Interviewer: The target is rat profilin-3: MGDWKGYISAVLRDQRIDDVAIVGHSDNRCVWASRPGGLLAAISPQEVGVLTGPDRHTFLQTGLSVAGRRCCVIRDYLLAEGDGVLDARTKGLDGRAICVGHTPRALLVLMGRRGVHGGILNKTVHDLIGGLREQCS

The starting nanobody, numbered sequentially like the target, is: ELQLVESGGGLVQAGGSLTVSCAASGFTSNALSSHWSRQAPGKERELVATIYMFGGTKYADTVKGRFTISRDNAKNTLYLQMNSLKPEDTAMYYCARVEGVGPDDEYWGQGTQVTVSG

Here is the predicted structure of the unmutated complex.
């Protein structure tokens, strides 16, 4: 796999994006790369297990955690062919948009800055996972 | 100063080959992607070929099998090898470099003309 440091830096050029992480979901369910000092570095293997697990319904009712933060799931097409994106938002008054994209080898996770609309992250993640999927089989 | 300068365009007979190049200067990081696009007179600009940060490539159907995008990271140069050229390939060819996901993160050169006769 290539040098993710440059990829993270390129994504973070957009001031609407607060954090980004590349997270393994198969053999090694840990964070491969993330913003130094960023919150998404704390994503755990257990959280990855829930995100990519076969139960796609419970978290729609009860939410899930990302990097230790409770989130409402807005829509889940993470494992759907032709899509590959899950939209979520952290709970609380200053909730942050979180968007997760699936590729065969890794998840791409973005967190928006305060006040950033989830639709912006959704579009960005769709574009980014499209490019990542072209880069490996 | 950030610059993209295309070169290598010219007049070539149908069936011939040509390589266009794009020299990048002032960029200090790897691009998320780079691509070649083209615009013929009276037509919309169309994406021709893309190369991504980790080496994946994608081509427009109209050029698949005839064109090859490549790059030399040491020379900071993007290439488009064009074979089996057709009059329909006549266009101004532009290189572009995508440095980030925002609207101001795409950089373009001024273009190089490719003309295919016959």
């Amino acid at each position: 796999m290539g040098d993710w440091k440059g990829y993270i830096s390129a994504v973070l050029r957009d001031q609407r994006i607060d954090d980004v992480a590349i997270v393994g979901h198969s053999d090694n369910r840990c964070v491969w790369a993330s913003r130094p000092g960023g919150l998404l570095a704390a994503i755990s293997p257990q959280e990855v297990g829930v995100l990519t697990g076969p139960d796609r319904h419970t978290f729609l009712q009860t939410g899930l955690s990302v990097a230790g933060r409770r989130c409402c799931v807005i829509r889940d097409y993470l494992l759907a062919e032709g899509d590959g994106v899950l939209d979520a938002r952290t709970k609380g008054l200053d909730g942050r948009a979180i968007c997760v994209g699936h590729t065969p080898r890794a998840l791409l996770v973005l967190m928006g800055r305060r006040g950033v609309h989830g639709g912006i992250l959704n579009k960005t993640v769709h574009d980014l996972i499209g490019g990542l999927r072209e880069q490996c089989s | 100063e950030l610059q993209l300068v295309e070169s290598g365009g010219g007049l070539v007979q149908a069936g011939g080959s040509l390589t266009v190049s794009c020299a990048a200067s002032g960029f200090t990081s790897n691009a998320l992607s780079s691509h070649w696009s083209r615009q013929a007179p009276g037509k919309e600009r169309e994406l021709v070929a893309t190369i991504y940060m980790f080496g994946g490539t994608k081509y427009a159907d109209t050029v698949k099998g005839r064109f090859t995008i490549s790059r030399d990271n040491a020379k900071n140069t993007l290439y488009l090898q064009m074979n089996s050229l057709k009059p329909e390939d006549t266009a101004m060819y532009y290189c572009a470099r995508v440095e980030g996901v925002g609207p101001d993160d795409e950089y373009w050169g001024q273009g190089t003309q490719v003309t295919v006769s016959g």

Designer: All structures and binding effects here are computed predictions, not measurements.

Interviewer: Does the V101P mutant gain or lose affinity compared with the start?

Designer: It gains predicted affinity and becomes the current lead. In the binder's CDR3, Val101 rests against the target's Asp14, Thr124 and Leu128; proline trades Leu128 for Val11. The binder's Gly102 gains a backbone hydrogen bond to target Asp14, though its Asp105 loses a salt bridge to target Arg13. Proline may steady the loop while offering a compact nonpolar surface.

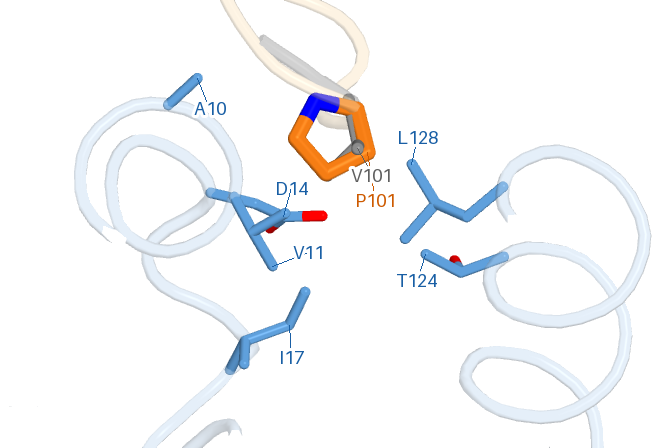
V101P, with the old side chain gray, the new one orange, and target residues including Val11, Asp14 and Thr124 blue. Dashes in these pictures mark polar contacts in a single prediction; the text follows the consensus of the predictions, so the two can differ.

Interviewer: Does Y52F improve affinity?

Designer: No, predicted affinity drops sharply. Tyr52 in the binder's CDR2 lies against the target's Gly131, Glu134 and Gln135, and with phenylalanine no reliable complex emerges. Only the hydroxyl is removed, so it probably matters beside these polar residues, although no specific hydrogen bond explains why.

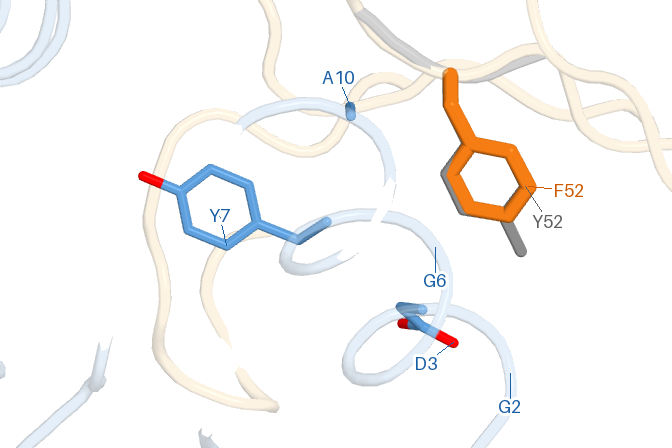
Y52F, with the old binder laid onto the new pose, near target Asp3, Tyr7 and Ala10.

Interviewer: Does L32I disrupt association with the target?

Designer: No, modelled association is about the same, and the current lead keeps leucine. The binder's Leu32, in CDR1, touches target Tyr7 and Ala10, while isoleucine reaches only Ala10. The position seems to tolerate a small change in hydrophobic shape.

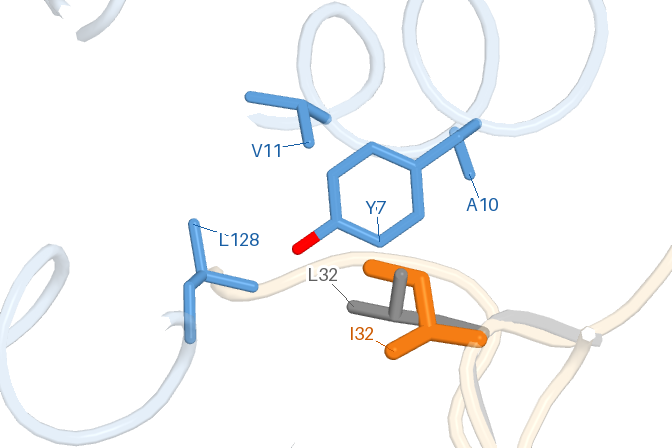
L32I beside target Tyr7, Ala10, Val11 and Leu128.

Interviewer: Tell me whether F54I gains or loses affinity.

Designer: It loses a great deal of predicted affinity. The binder's Phe54, in CDR2, nestles against target Asp3, Trp4, Tyr7 and Gln135, with a backbone hydrogen bond to Gln135. Isoleucine keeps those neighbours and adds Leu132, but that bond goes, as does binder Tyr52's contact with Gln135. A flat ring probably fits this aromatic patch better than a branched chain.

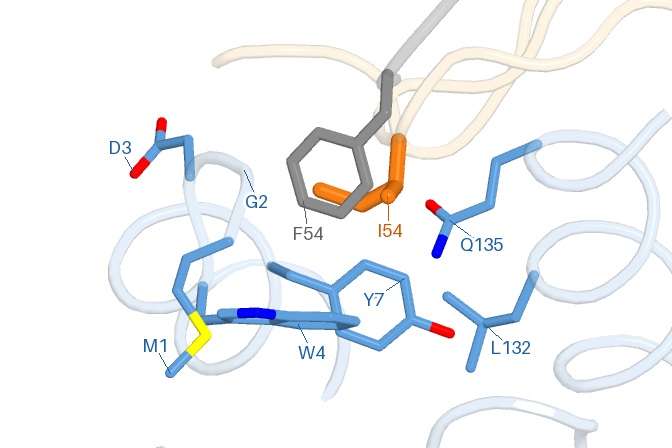
F54I among target Asp3, Trp4, Tyr7, Leu132 and Gln135.

Interviewer: Do Y52F and P101L together leave binding intact?

Designer: No, they severely impair predicted binding. The binder can no longer be placed with confidence, so the fate of the Tyr52 and Pro101 contacts is unclear. Y52F is very damaging alone, so this says little about leucine at 101.

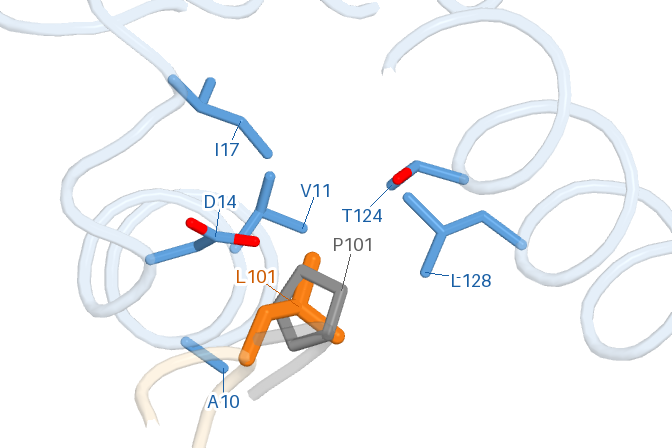
P101L beside target Val11, Asp14, Thr124 and Leu128.

Interviewer: With P101R, would the binder hold on more firmly?

Designer: No, far less firmly in the prediction. Arginine gives up target Val11, reaches Leu128 and forms a salt bridge with Asp127, but also approaches the target's positive Lys123. The binder's Phe54 and Gly102 lose their backbone hydrogen bonds. Charge repulsion and a looser loop may outweigh the new bridge.

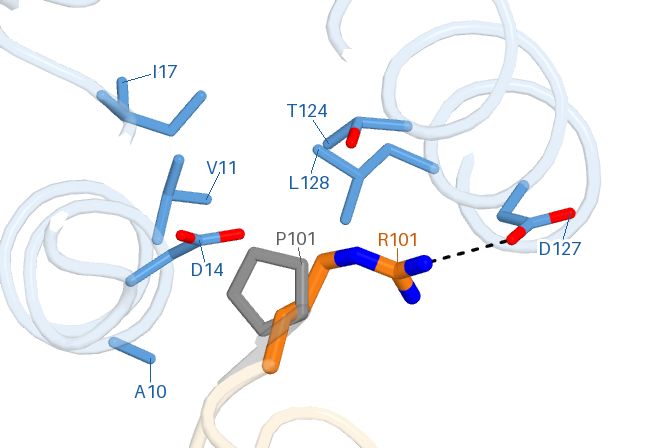
P101R near target Asp14, Thr124, Asp127 and Leu128.

Interviewer: Does combining E99L and G100S gain or lose affinity against the current lead?

Designer: It gains slightly in predicted affinity, and both CDR3 changes are carried forward. The binder's Glu99 makes a backbone hydrogen bond to target Arg13, and its Gly100 only grazes target Ala10. Both replacements lean on Arg13, perhaps using its nonpolar stem. New backbone hydrogen bonds also join binder Gly55 to target Gln135 and binder Pro101 to target Arg16. This mutant alone cannot apportion the credit.

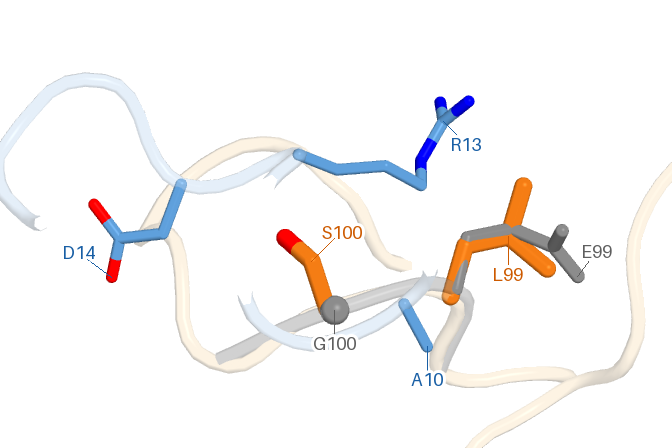
E99L and G100S beside target Ala10, Arg13 and Asp14.

Interviewer: Can you tell me whether N30D improves affinity?

Designer: It doesn't; computed affinity drops. The binder's Asn30, in CDR1, only brushes target Asp3 and Ala10, and aspartate finds no lasting contact. A negative charge near Asp3 may be unwelcome.

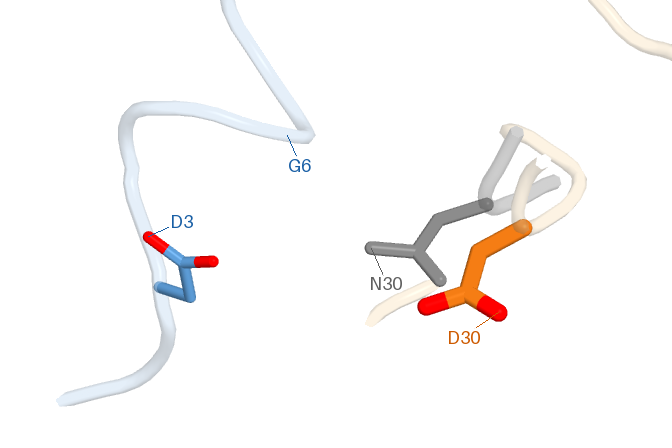
N30D near target Asp3 and Gly6.

Interviewer: Does S100G disrupt association?

Designer: No, predicted association is essentially unaffected, and serine stays. Glycine gives up most of this position's contact with target Arg13, while binder Tyr107 gains a hydrogen bond to that arginine and binder Lys58 a salt bridge to target Glu134. This suggests that E99L supplies most of the earlier small gain.

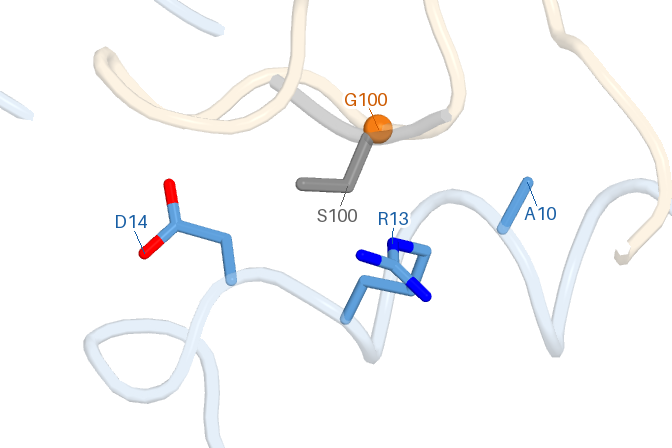
S100G beside target Ala10, Arg13 and Asp14.

Interviewer: Tell me whether P101A gains or loses affinity.

Designer: It loses predicted affinity. Alanine keeps the backbone hydrogen bond to target Arg16 but not proline's contacts with target Val11, Asp14 and Thr124. It is probably too small to fill that space.

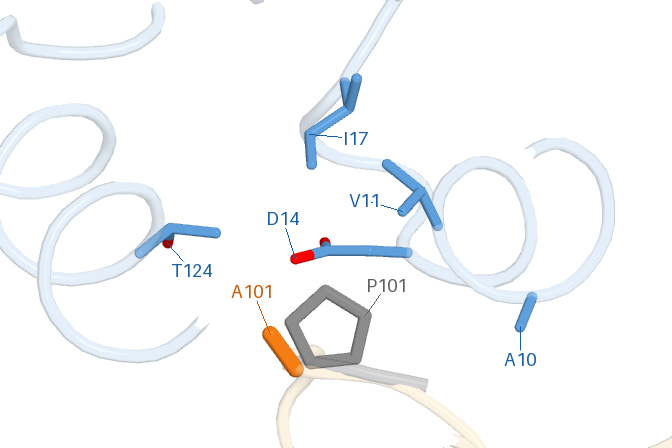
P101A near target Val11, Asp14 and Thr124.

Interviewer: Does G55L leave binding intact?

Designer: No, it badly impairs modelled binding. The binder's Gly55, in CDR2, bonds to target Gln135 through its backbone, and the leucine mutant has no dependable binding geometry. A bulky hydrophobic side chain may crowd or distort this loop.

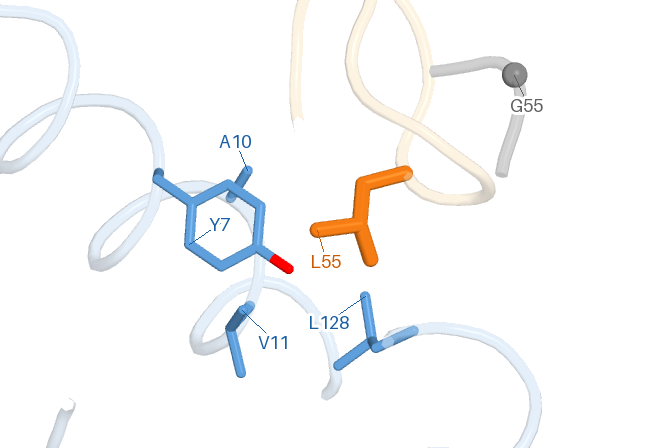
G55L, with the old binder laid onto the new pose, near target Tyr7, Ala10, Val11 and Leu128.

Interviewer: With F54I and P101F together, would the binder hold more firmly?

Designer: No, it is expected to hold far less firmly. At binder position 54, isoleucine keeps target Trp4, Tyr7 and Leu132 but loses Gly2, Asp3 and Gln135. At 101, phenylalanine leaves proline's partners for target Asp127 and Leu128. F54I is already very costly alone, so the share due to P101F is unknown.

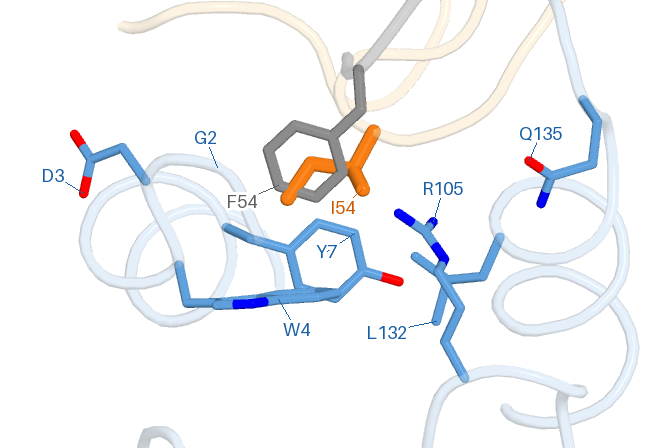
F54I among target Trp4, Tyr7, Leu132 and Gln135.

Interviewer: Explain whether G55N gains or loses affinity relative to the current lead.

Designer: Neither; predicted affinity is conserved, and glycine stays. Asparagine only skims target Gln135, but the binder's Met53 takes up a backbone hydrogen bond to it. Asparagine adopts glycine-like backbone shapes more readily than leucine does, which could explain their different fates.

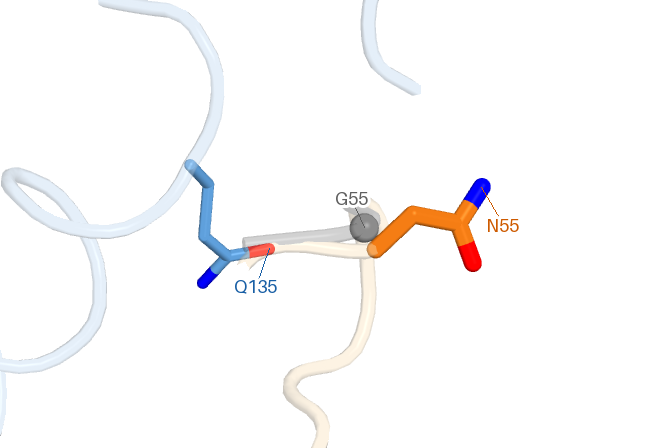
G55N beside target Gln135.

Interviewer: Does G102S improve affinity?

Designer: Yes, predicted affinity improves slightly, making this the current lead. At this CDR3 position, serine keeps glycine's backbone hydrogen bond to target Asp14 and also settles against that residue. The extra contact from a small polar side chain plausibly helps. Meanwhile, a backbone bond to target Gln135 passes from binder Gly55 to Met53.

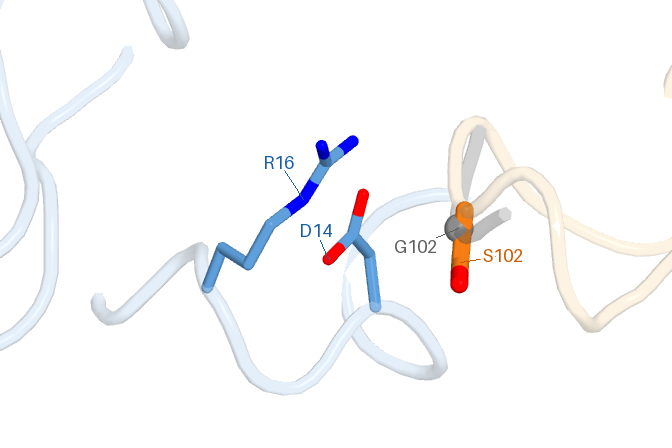
G102S beside target Asp14 and Arg16.

Interviewer: Do Y52N and P101D together disrupt association?

Designer: Yes, predicted association is severely disrupted, with no trustworthy complex to inspect. Asparagine removes the ring that lies on target Gly131, Glu134 and Gln135, and aspartate puts a negative charge where proline meets target Val11, Asp14 and Leu128. Either change could be responsible.

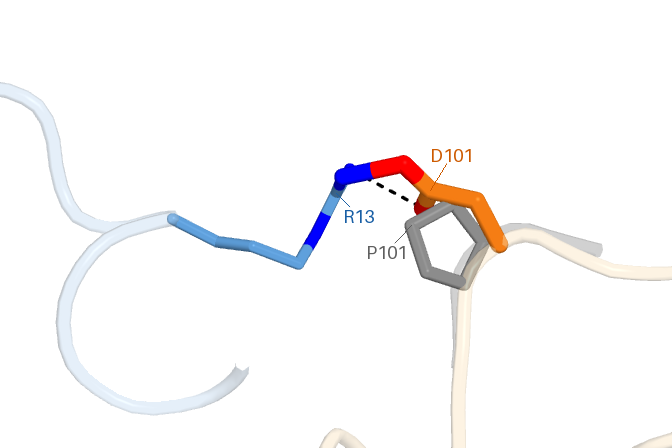
P101D, with the old binder laid onto the new pose, near target Arg13.

Interviewer: With Ser102 now in the binder, does S100G gain or lose affinity?

Designer: Neither; computed affinity is about unchanged, and the current lead stands. Contact with target Arg13 again thins, and binder Ser102 loses its backbone bond to target Asp14, while target Leu128 exchanges binder Pro101 for Leu32. The side chain at 100 again appears dispensable.

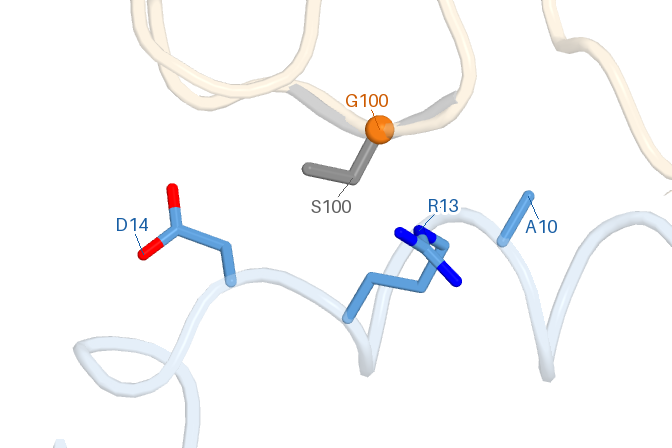
S100G near target Ala10, Arg13 and Asp14.

Interviewer: Does M53N leave binding intact?

Designer: No, it greatly impairs predicted binding. The binder's Met53, in CDR2, covers target Gly6 and Tyr7 and bonds through its backbone to target Gln135. With asparagine, no convincing arrangement is found. A short polar side chain probably cannot replace methionine's flexible nonpolar surface on that helix.

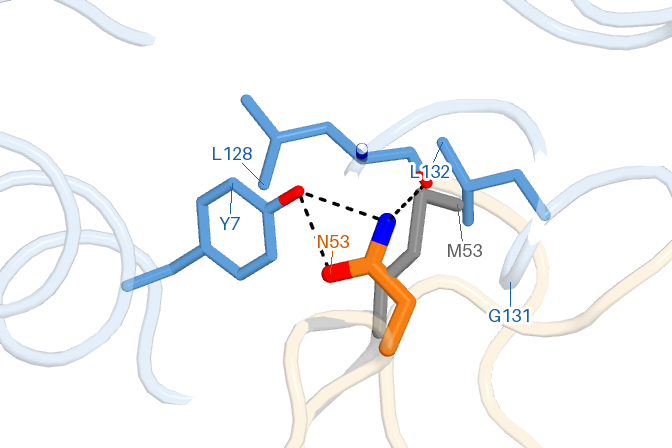
M53N, with the old binder laid onto the new pose, near target Tyr7, Leu128, Gly131 and Leu132.

Interviewer: Which design is best overall?

Designer: The one carrying E99L, G100S, V101P and G102S. It is predicted to bind far better than the start, with a confidently modelled interface: ELQLVESGGGLVQAGGSLTVSCAASGFTSNALSSHWSRQAPGKERELVATIYMFGGTKYADTVKGRFTISRDNAKNTLYLQMNSLKPEDTAMYYCARVLSPSPDDEYWGQGTQVTVSG

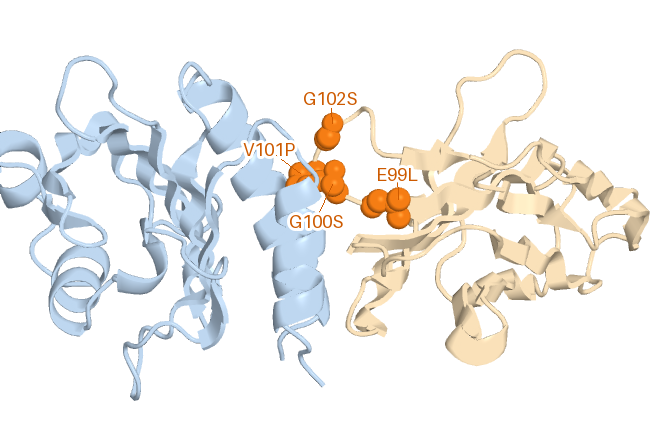
The final complex, with the target pale blue, the binder pale orange and the side chains that differ from the start as orange spheres.

Interviewer: What does this target want from a binder?

Designer: The predictions favor an aromatic and hydrophobic CDR2 against the helices near the target's two ends: Tyr52, hydroxyl included, on target Gly131, Glu134 and Gln135; Met53 on target Gly6 and Tyr7; and Phe54 beside target Trp4 and Tyr7. In CDR3 they favor proline at 101, against target Val11, Asp14, Thr124 and Leu128, with smaller benefits from serine at 102 and probably leucine at 99. The binder tolerates isoleucine at 32, asparagine at 55 and glycine at 100.

They argue against phenylalanine at 52, asparagine at 53, isoleucine at 54, leucine at 55, and either tiny alanine or long, charged arginine at 101. Aspartate at 30, near the target's Asp3, is also disfavored.